# Substitutions in a nanobody designed against biotin carboxyl carrier protein

The target is the bacterial biotin carboxyl carrier protein of acetyl-CoA carboxylase.

Target sequence: MGQTAAGAAPPDTTGVSAPGGPAPMQQAAGTNGGFDVLAPMVGTFYAAPSPGAPPFVAVGQRVAEGDVLCILEAMKLMNEVASEVSGVIRAVLVTDGSAVEYGQPLFVIDLNSA

Starting nanobody, numbered sequentially along the chain: DVQLQESGGGLVQAGGSLRLSCAASGSTDSFIYLGWWRQAPGKEREFVARIIEGEDTGLADSVKGRFTISIDSAENTLALQMNRLKPEDTAVYYCFANDGDPYWGQGTQVTVSS

Predicted structure:
Amino acid sequence: MGQTAAGAAPPDTTGVSAPGGPAPMQQAAGTNGGFDVLAPMVGTFYAAPSPGAPPFVAVGQRVAEGDVLCILEAMKLMNEVASEVSGVIRAVLVTDGSAVEYGQPLFVIDLNSA
Amino acid sequence: DVQLQESGGGLVQAGGSLRLSCAASGSTDSFIYLGWWRQAPGKEREFVARIIEGEDTGLADSVKGRFTISIDSAENTLALQMNRLKPEDTAVYYCFANDGDPYWGQGTQVTVSS
Repeated sequence: MGQTAAGAAPPDTTGVSAPGGPAPMQQAAGTNGGFDVLAPMVGTFYAAPSPGAPPFVAVGQRVAEGDVLCILEAMKLMNEVASEVSGVIRAVLVTDGSAVEYGQPLFVIDLNSA
Repeated sequence: DVQLQESGGGLVQAGGSLRLSCAASGSTDSFIYLGWWRQAPGKEREFVARIIEGEDTGLADSVKGRFTISIDSAENTLALQMNRLKPEDTAVYYCFANDGDPYWGQGTQVTVSS
């Protein structure tokens, strides 16, 4: 696991808004508290604010509502994806620099807290 | 590397049932995230159901109470039981698996006639 906690090396998040996009961006918690963060758009997934920077989040890291989880780049625009829930990152489902499709799961957040 | 093959689609009357299966070339126990998405003509692919680590199930609101997702470890398959089918359930249904990398199946057509 990475050694960096969320908040230890976050990007400048001033002016970040949660993606208030289409309905498939998020869904209700599963039977064991897993909350899926789905891609609100087609794009390229970046786990960190810039090359060489620490990732926004890592598995096992606690996040709060509004914390930036990743960037999706589309048409040269960088779109920050923020959590709409508080919990612990349970899984990261995309490799840095990879393309994602609309509605593809990006993260699972554990609402039961670790 | 991983191969996913859906089966069980077809034509059924409204109110009927179908059971979809997805066979994986690797063990289903290897995947942290398994699920079903669907895509109707002219629409975006949308989430239907998923299981995280074989235990945490989640369903889209539109299918709760009608669809059930499960893993048959003996057959090494992911299944989707679809009951009380409606015309709006008509779509190509895709199997999705993730072991750190995403894999999509080729899709199976489900058509629900009124």

All structures and binding outcomes here are computational estimates, and none has been measured.

1. The first mutant carries Y33->S and G100->D. Binder Y33, in CDR1, hydrogen-bonds to target D36 and lies against D36, L93, P105 and V108, while G100, in CDR3, only grazes target L93 and T95. The mutant is a much poorer predicted binder than the starting design and has no reliable pose. Serine probably cannot fill the ring's place on this largely nonpolar patch, although D100 may also contribute.

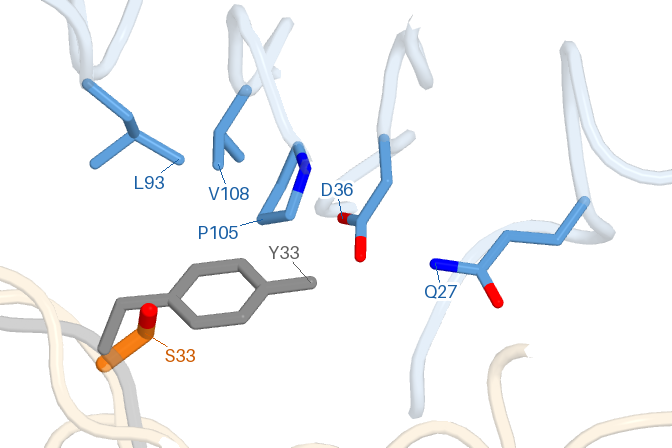
Y33->S near target D36, L93, P105 and V108, with the old side chain in gray, the new in orange and target residues in blue. Dashes in these pictures mark polar contacts in a single prediction; a bond that most other predictions lack is treated as absent in the text.

2. I52->E, E53->K and F96->W alter CDR2 and CDR3. Binder I52 rests on target V108, E53 forms a salt bridge with target R90, and F96 contacts target P105. The combination is predicted to be strongly deleterious, and its placement is uncertain. A charge against valine and a lysine facing arginine are both plausible causes.

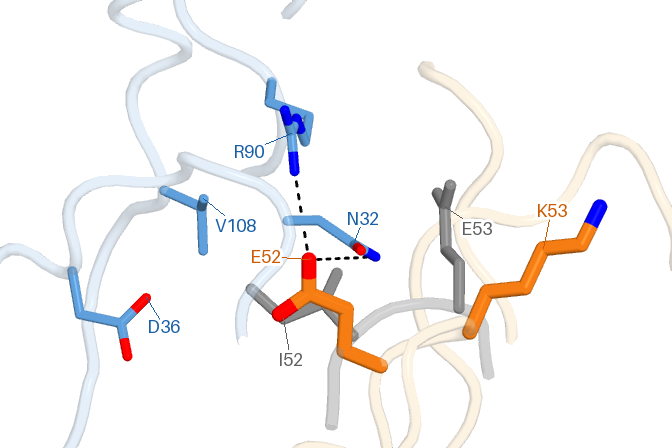
I52->E and E53->K beside target D36, R90 and V108.

3. I52->K and E55->K introduce lysines into CDR2, where I52 contacts target V108 and E55 skims target T31, N32 and R90. This mutant ranks far lower, without a dependable pose. Added positive charge near R90 and loss of the nonpolar contact could each be responsible.

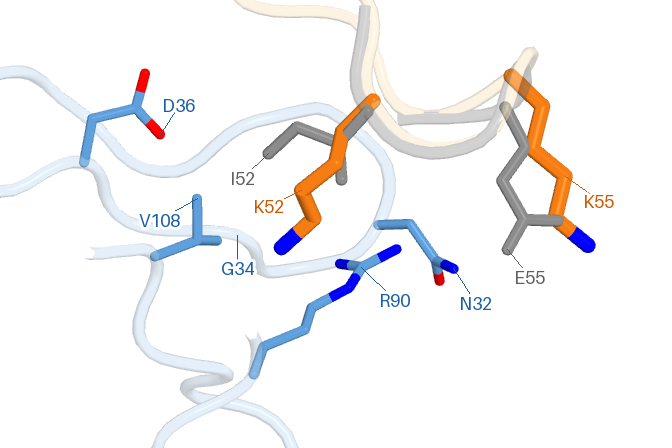
I52->K and E55->K near target N32, R90 and V108.

4. The next substitutions are T57->I and N98->S. Binder T57, in CDR2, hydrogen-bonds to target T31 through backbone and side chain, and N98, in CDR3, touches target L93 and bonds to its backbone. The mutant is a much better predicted binder and becomes the running best. I57 retains the backbone bonds, and S98 keeps both interactions with L93. Binder G100 now pairs with the backbone of target V94 and T95, and binder P102 settles on V94. The smaller serine may let CDR3 approach more closely, but neither substitution is tested alone.

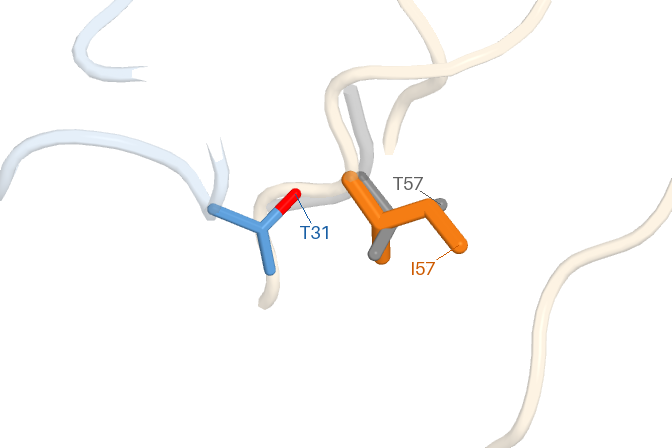
T57->I beside target T31.

5. D56->A, I57->Y and F96->Y are made on this new background. Binder D56 contacts target G30 and N32, bonds to the backbone of T31, N32 and G34, and forms a salt bridge with R90. Binder I57 holds target T31, and F96 lies on target Q104 and P105. The mutant ranks far lower, and its pose shifts. A56 makes no stable contact, Y57 moves to target G33, G34, R90, V108 and D110, and Y96 adds a bond to the P105 backbone. Binder W37 and R50 lose their bonds to the backbone of target G103 and G34, respectively. The new contacts apparently cannot replace the original anchoring.

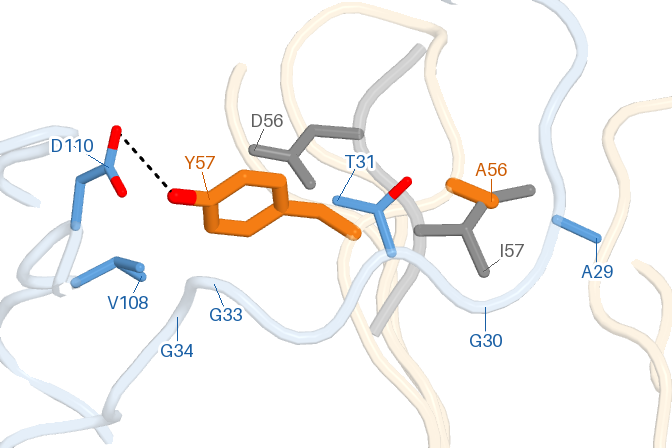
I57->Y and D56->A among target T31, G33, G34, V108 and D110.

6. S98->T and G100->L change the CDR3 residues that bond to the backbone of target L93 and of V94 and T95, respectively. The pair is predicted to be strongly deleterious. T98 preserves the L93 contacts, but L100 has only a backbone bond to T95, and binder P102 leaves target V94. Extra bulk at either position probably disturbs the close backbone pairing.

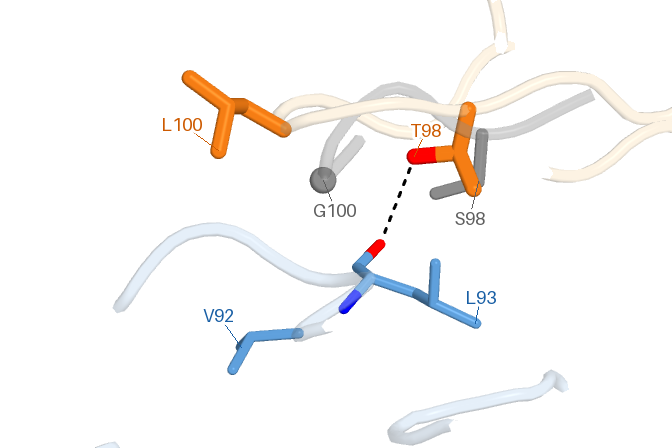
G100->L and S98->T near target V92 and L93.

7. This mutant combines D56->G, G58->S and S98->Q. Binder D56 grips the target loop around T31, G58 in CDR2 brushes target G30, and S98 bonds to target L93. It is a far poorer predicted binder with no reliable pose. Glycine cannot supply the aspartate's side-chain bonds, and glutamine may crowd CDR3.

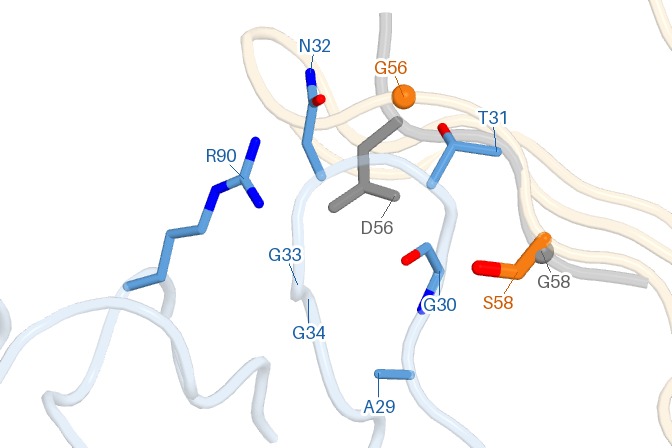
D56->G and G58->S along target A29 to G34 and R90.

8. R50->G and G58->V both fall in CDR2. Binder R50 forms a salt bridge with target D36 and bonds to the G34 backbone, whereas G58 has only its faint contact with target G30. The mutant ranks far below the running best and cannot be placed with confidence. Removing the counter-charge to D36 is a likely cause, though valine may also fit poorly.

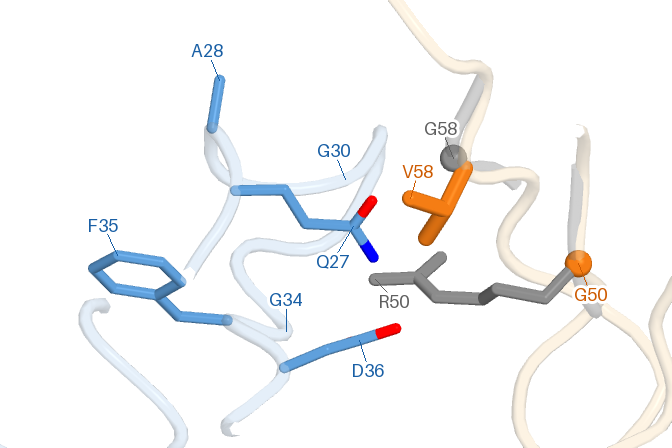
R50->G and G58->V near target G30, G34 and D36.

9. I32->L, R50->M and P102->L span all three CDRs. Binder I32 grazes target A91 and L93, R50 pairs with target D36, and P102 rests on target V94. The set is predicted to be highly deleterious and yields no trustworthy pose. Methionine offers length without arginine's charge or hydrogen-bond donors, which may explain the decline.

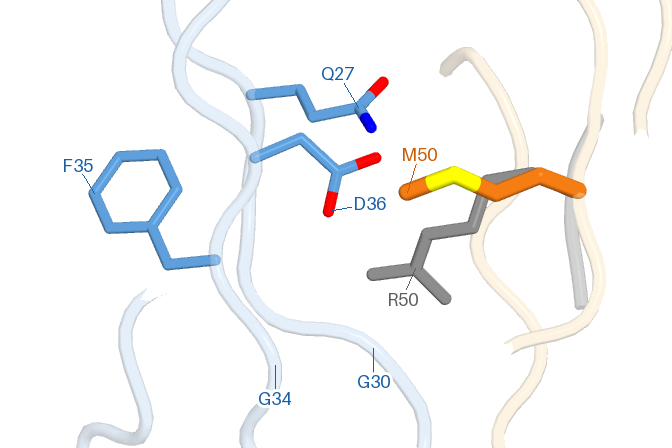
R50->M beside target G34, F35 and D36.

10. R50->Y, D56->G and D101->T replace binder residues that bond, respectively, to target G34 and D36, to the loop around T31, and to T95. The mutant is a much poorer predicted binder, and its pose is unresolved. Polar attachments change in both CDR2 and CDR3, so their effects cannot be separated.

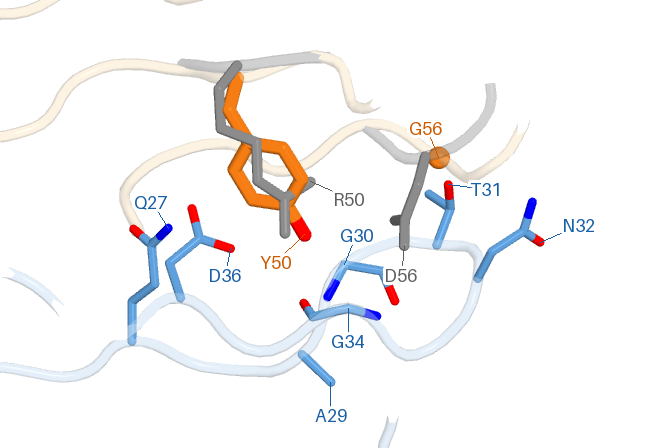
D56->G and R50->Y near target T31, N32, G34 and D36.

11. D56->S, F96->M and D101->S affect the binder's contacts with the target's T31 loop and R90, with Q104 and P105, and with T95, respectively. The mutant ranks far lower and lacks a dependable pose. Serine may be too short to reproduce the aspartates' bonds, and methionine offers proline no flat ring to lie against.

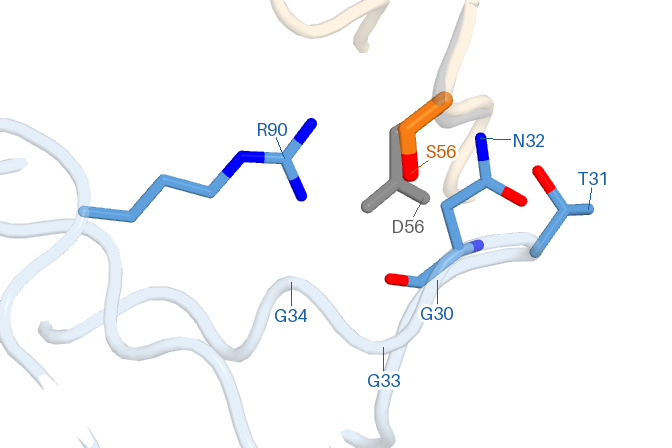
D56->S beside target G30 to G34 and R90.

12. Y33->N and R50->Y change two binder residues that engage target D36, with Y33 also covering target L93, P105 and V108. The pair is predicted to be strongly deleterious, leaving no reliable pose. Both replacements can form hydrogen bonds, but presumably that does not compensate for the lost ring at 33 and positive charge at 50.

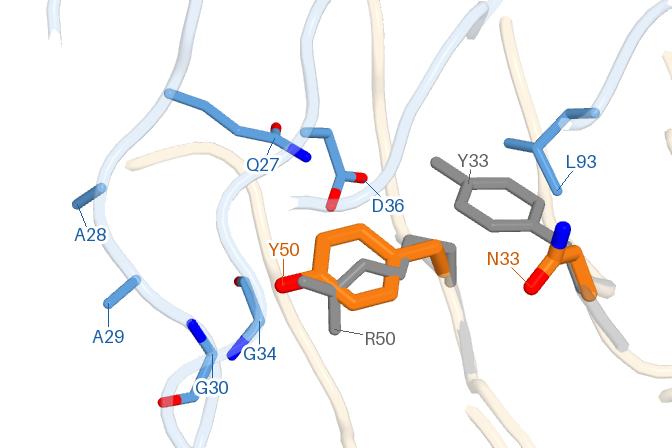
Y33->N and R50->Y around target G34, D36 and L93.

13. I32->E and E55->V alter binder residues in light contact with target A91 and L93 and with T31 and N32, respectively, while S98->N restores the starting residue beside target L93. This is a far poorer predicted binder. All three positions keep their contacts, yet binder G100 loses its pairing with target V94 and T95, and binder P102 leaves V94. These are the contacts gained in mutant 4, which suggests, without proving, that serine at 98 permits them.

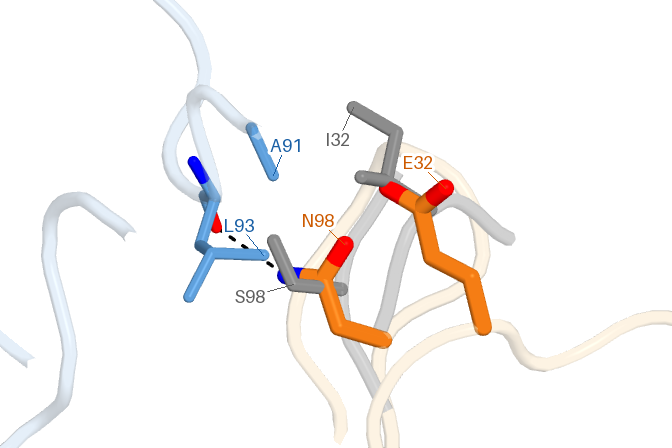
S98->N and I32->E beside target A91 and L93.

14. D56->L and I57->S replace neighbouring CDR2 residues that both hydrogen-bond to target T31. The mutant ranks lower, and its pose shifts. L56 has no lasting contact, and S57 only skims target T31 to G34 and V108. Binder W37 gains contact with target L38 but loses its bond to G103, and binder G100 no longer pairs with target V94. Releasing the T31 loop seems to unsettle distant parts of the interface.

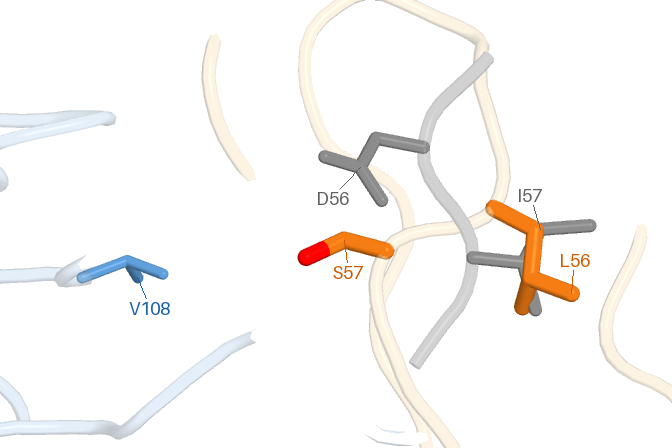
D56->L and I57->S with target V108.

15. S98->A and P102->D modify CDR3, where S98 bonds to the backbone of target L93 and P102 lies on target V94. They are predicted to be deleterious. A98 touches L93 without the hydrogen bond, and D102 bonds to target Q104 instead of resting on V94. Binder G100 loses its backbone pairing, leaving a different bond to target T95. Small size alone may be insufficient at 98, although D102 could also displace the loop.

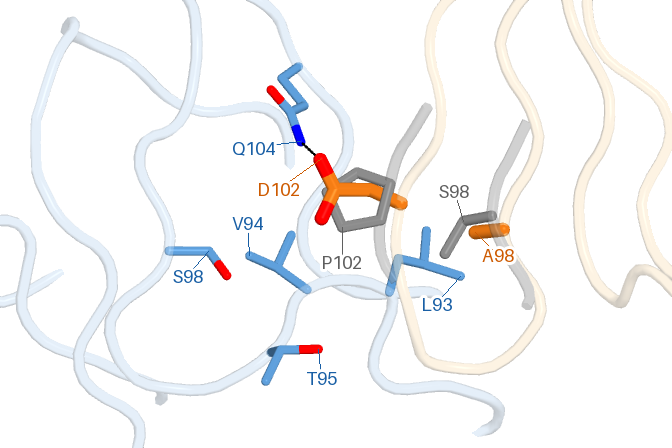
P102->D and S98->A near target L93, V94, T95 and Q104.

16. Y33->H, I52->W and I57->Y place new rings in CDR1 and CDR2. Binder Y33 bonds to target D36, Y33 and I52 both touch target V108, and I57 holds target T31. The mutant is a much poorer predicted binder and has no settled pose. Histidine may cover the nonpolar patch less well than tyrosine, and the two larger residues may crowd CDR2.

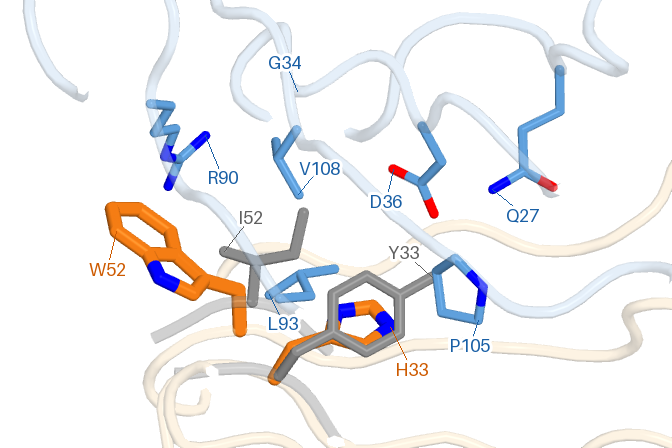
Y33->H and I52->W near target D36, R90, L93, P105 and V108.

17. I52->F, G58->A and P102->A change binder residues that contact target V108, faintly touch G30, and rest on V94, respectively. The mutant ranks higher and becomes the running best. F52 reaches target R90 and A91 as well as V108, while A58 and A102 make only light contacts. Binder E53 now also lies against target R90, and G100 adds a bond to target T95, although binder D56 loses its salt bridge with R90. The broader packing of phenylalanine is a plausible source of the gain, but the alanines may share the credit.

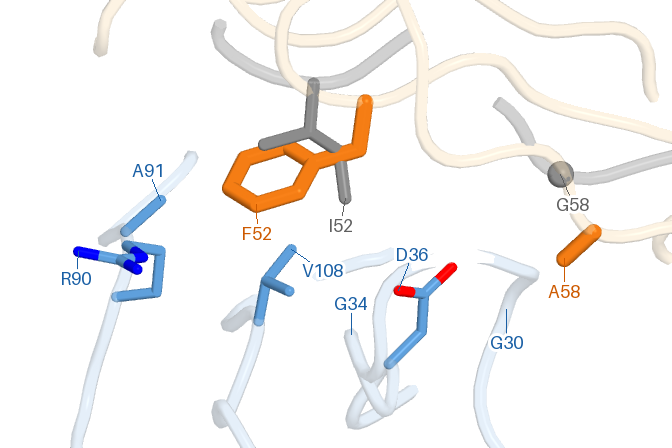
I52->F and G58->A near target G30, R90, A91 and V108.

Mutant 17 is the best design overall, carrying I52->F, T57->I, G58->A, N98->S and P102->A. It is a far better predicted binder than the starting design, and its interface is modelled with confidence.

Final sequence: DVQLQESGGGLVQAGGSLRLSCAASGSTDSFIYLGWWRQAPGKEREFVARIFEGEDIALADSVKGRFTISIDSAENTLALQMNRLKPEDTAVYYCFASDGDAYWGQGTQVTVSS

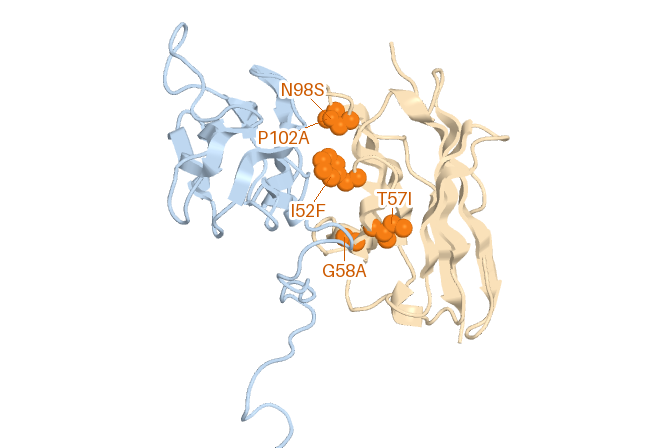
The final complex, with the target in pale blue, the binder in pale orange and side chains that differ from the start as orange spheres.

Every mutant changes several residues, so preferences at individual positions remain inferences. The predictions favor a binder that covers the target's nonpolar surface with rings: Y33 on L93, P105 and V108, F52 on R90, A91 and V108, and F96 and framework W37 on P105. They also favor complementary charges, with binder R50 facing target D36 and binder E53 facing target R90.

The target's exposed backbone supplies much of the remaining interface. In CDR2, the predictions favor aspartate at 56, apparently more for its bonds to the T31 loop than for a salt bridge, with isoleucine at 57 pairing through its backbone. In CDR3, they favor a small hydrogen-bonding serine at 98 and glycine at 100 against target L93 to T95. Binder positions 58 and 102 tolerate alanine. The changes to avoid are replacing Y33, R50 or D56, placing a charge or possibly tryptophan at 52, and adding bulk at 98 or 100.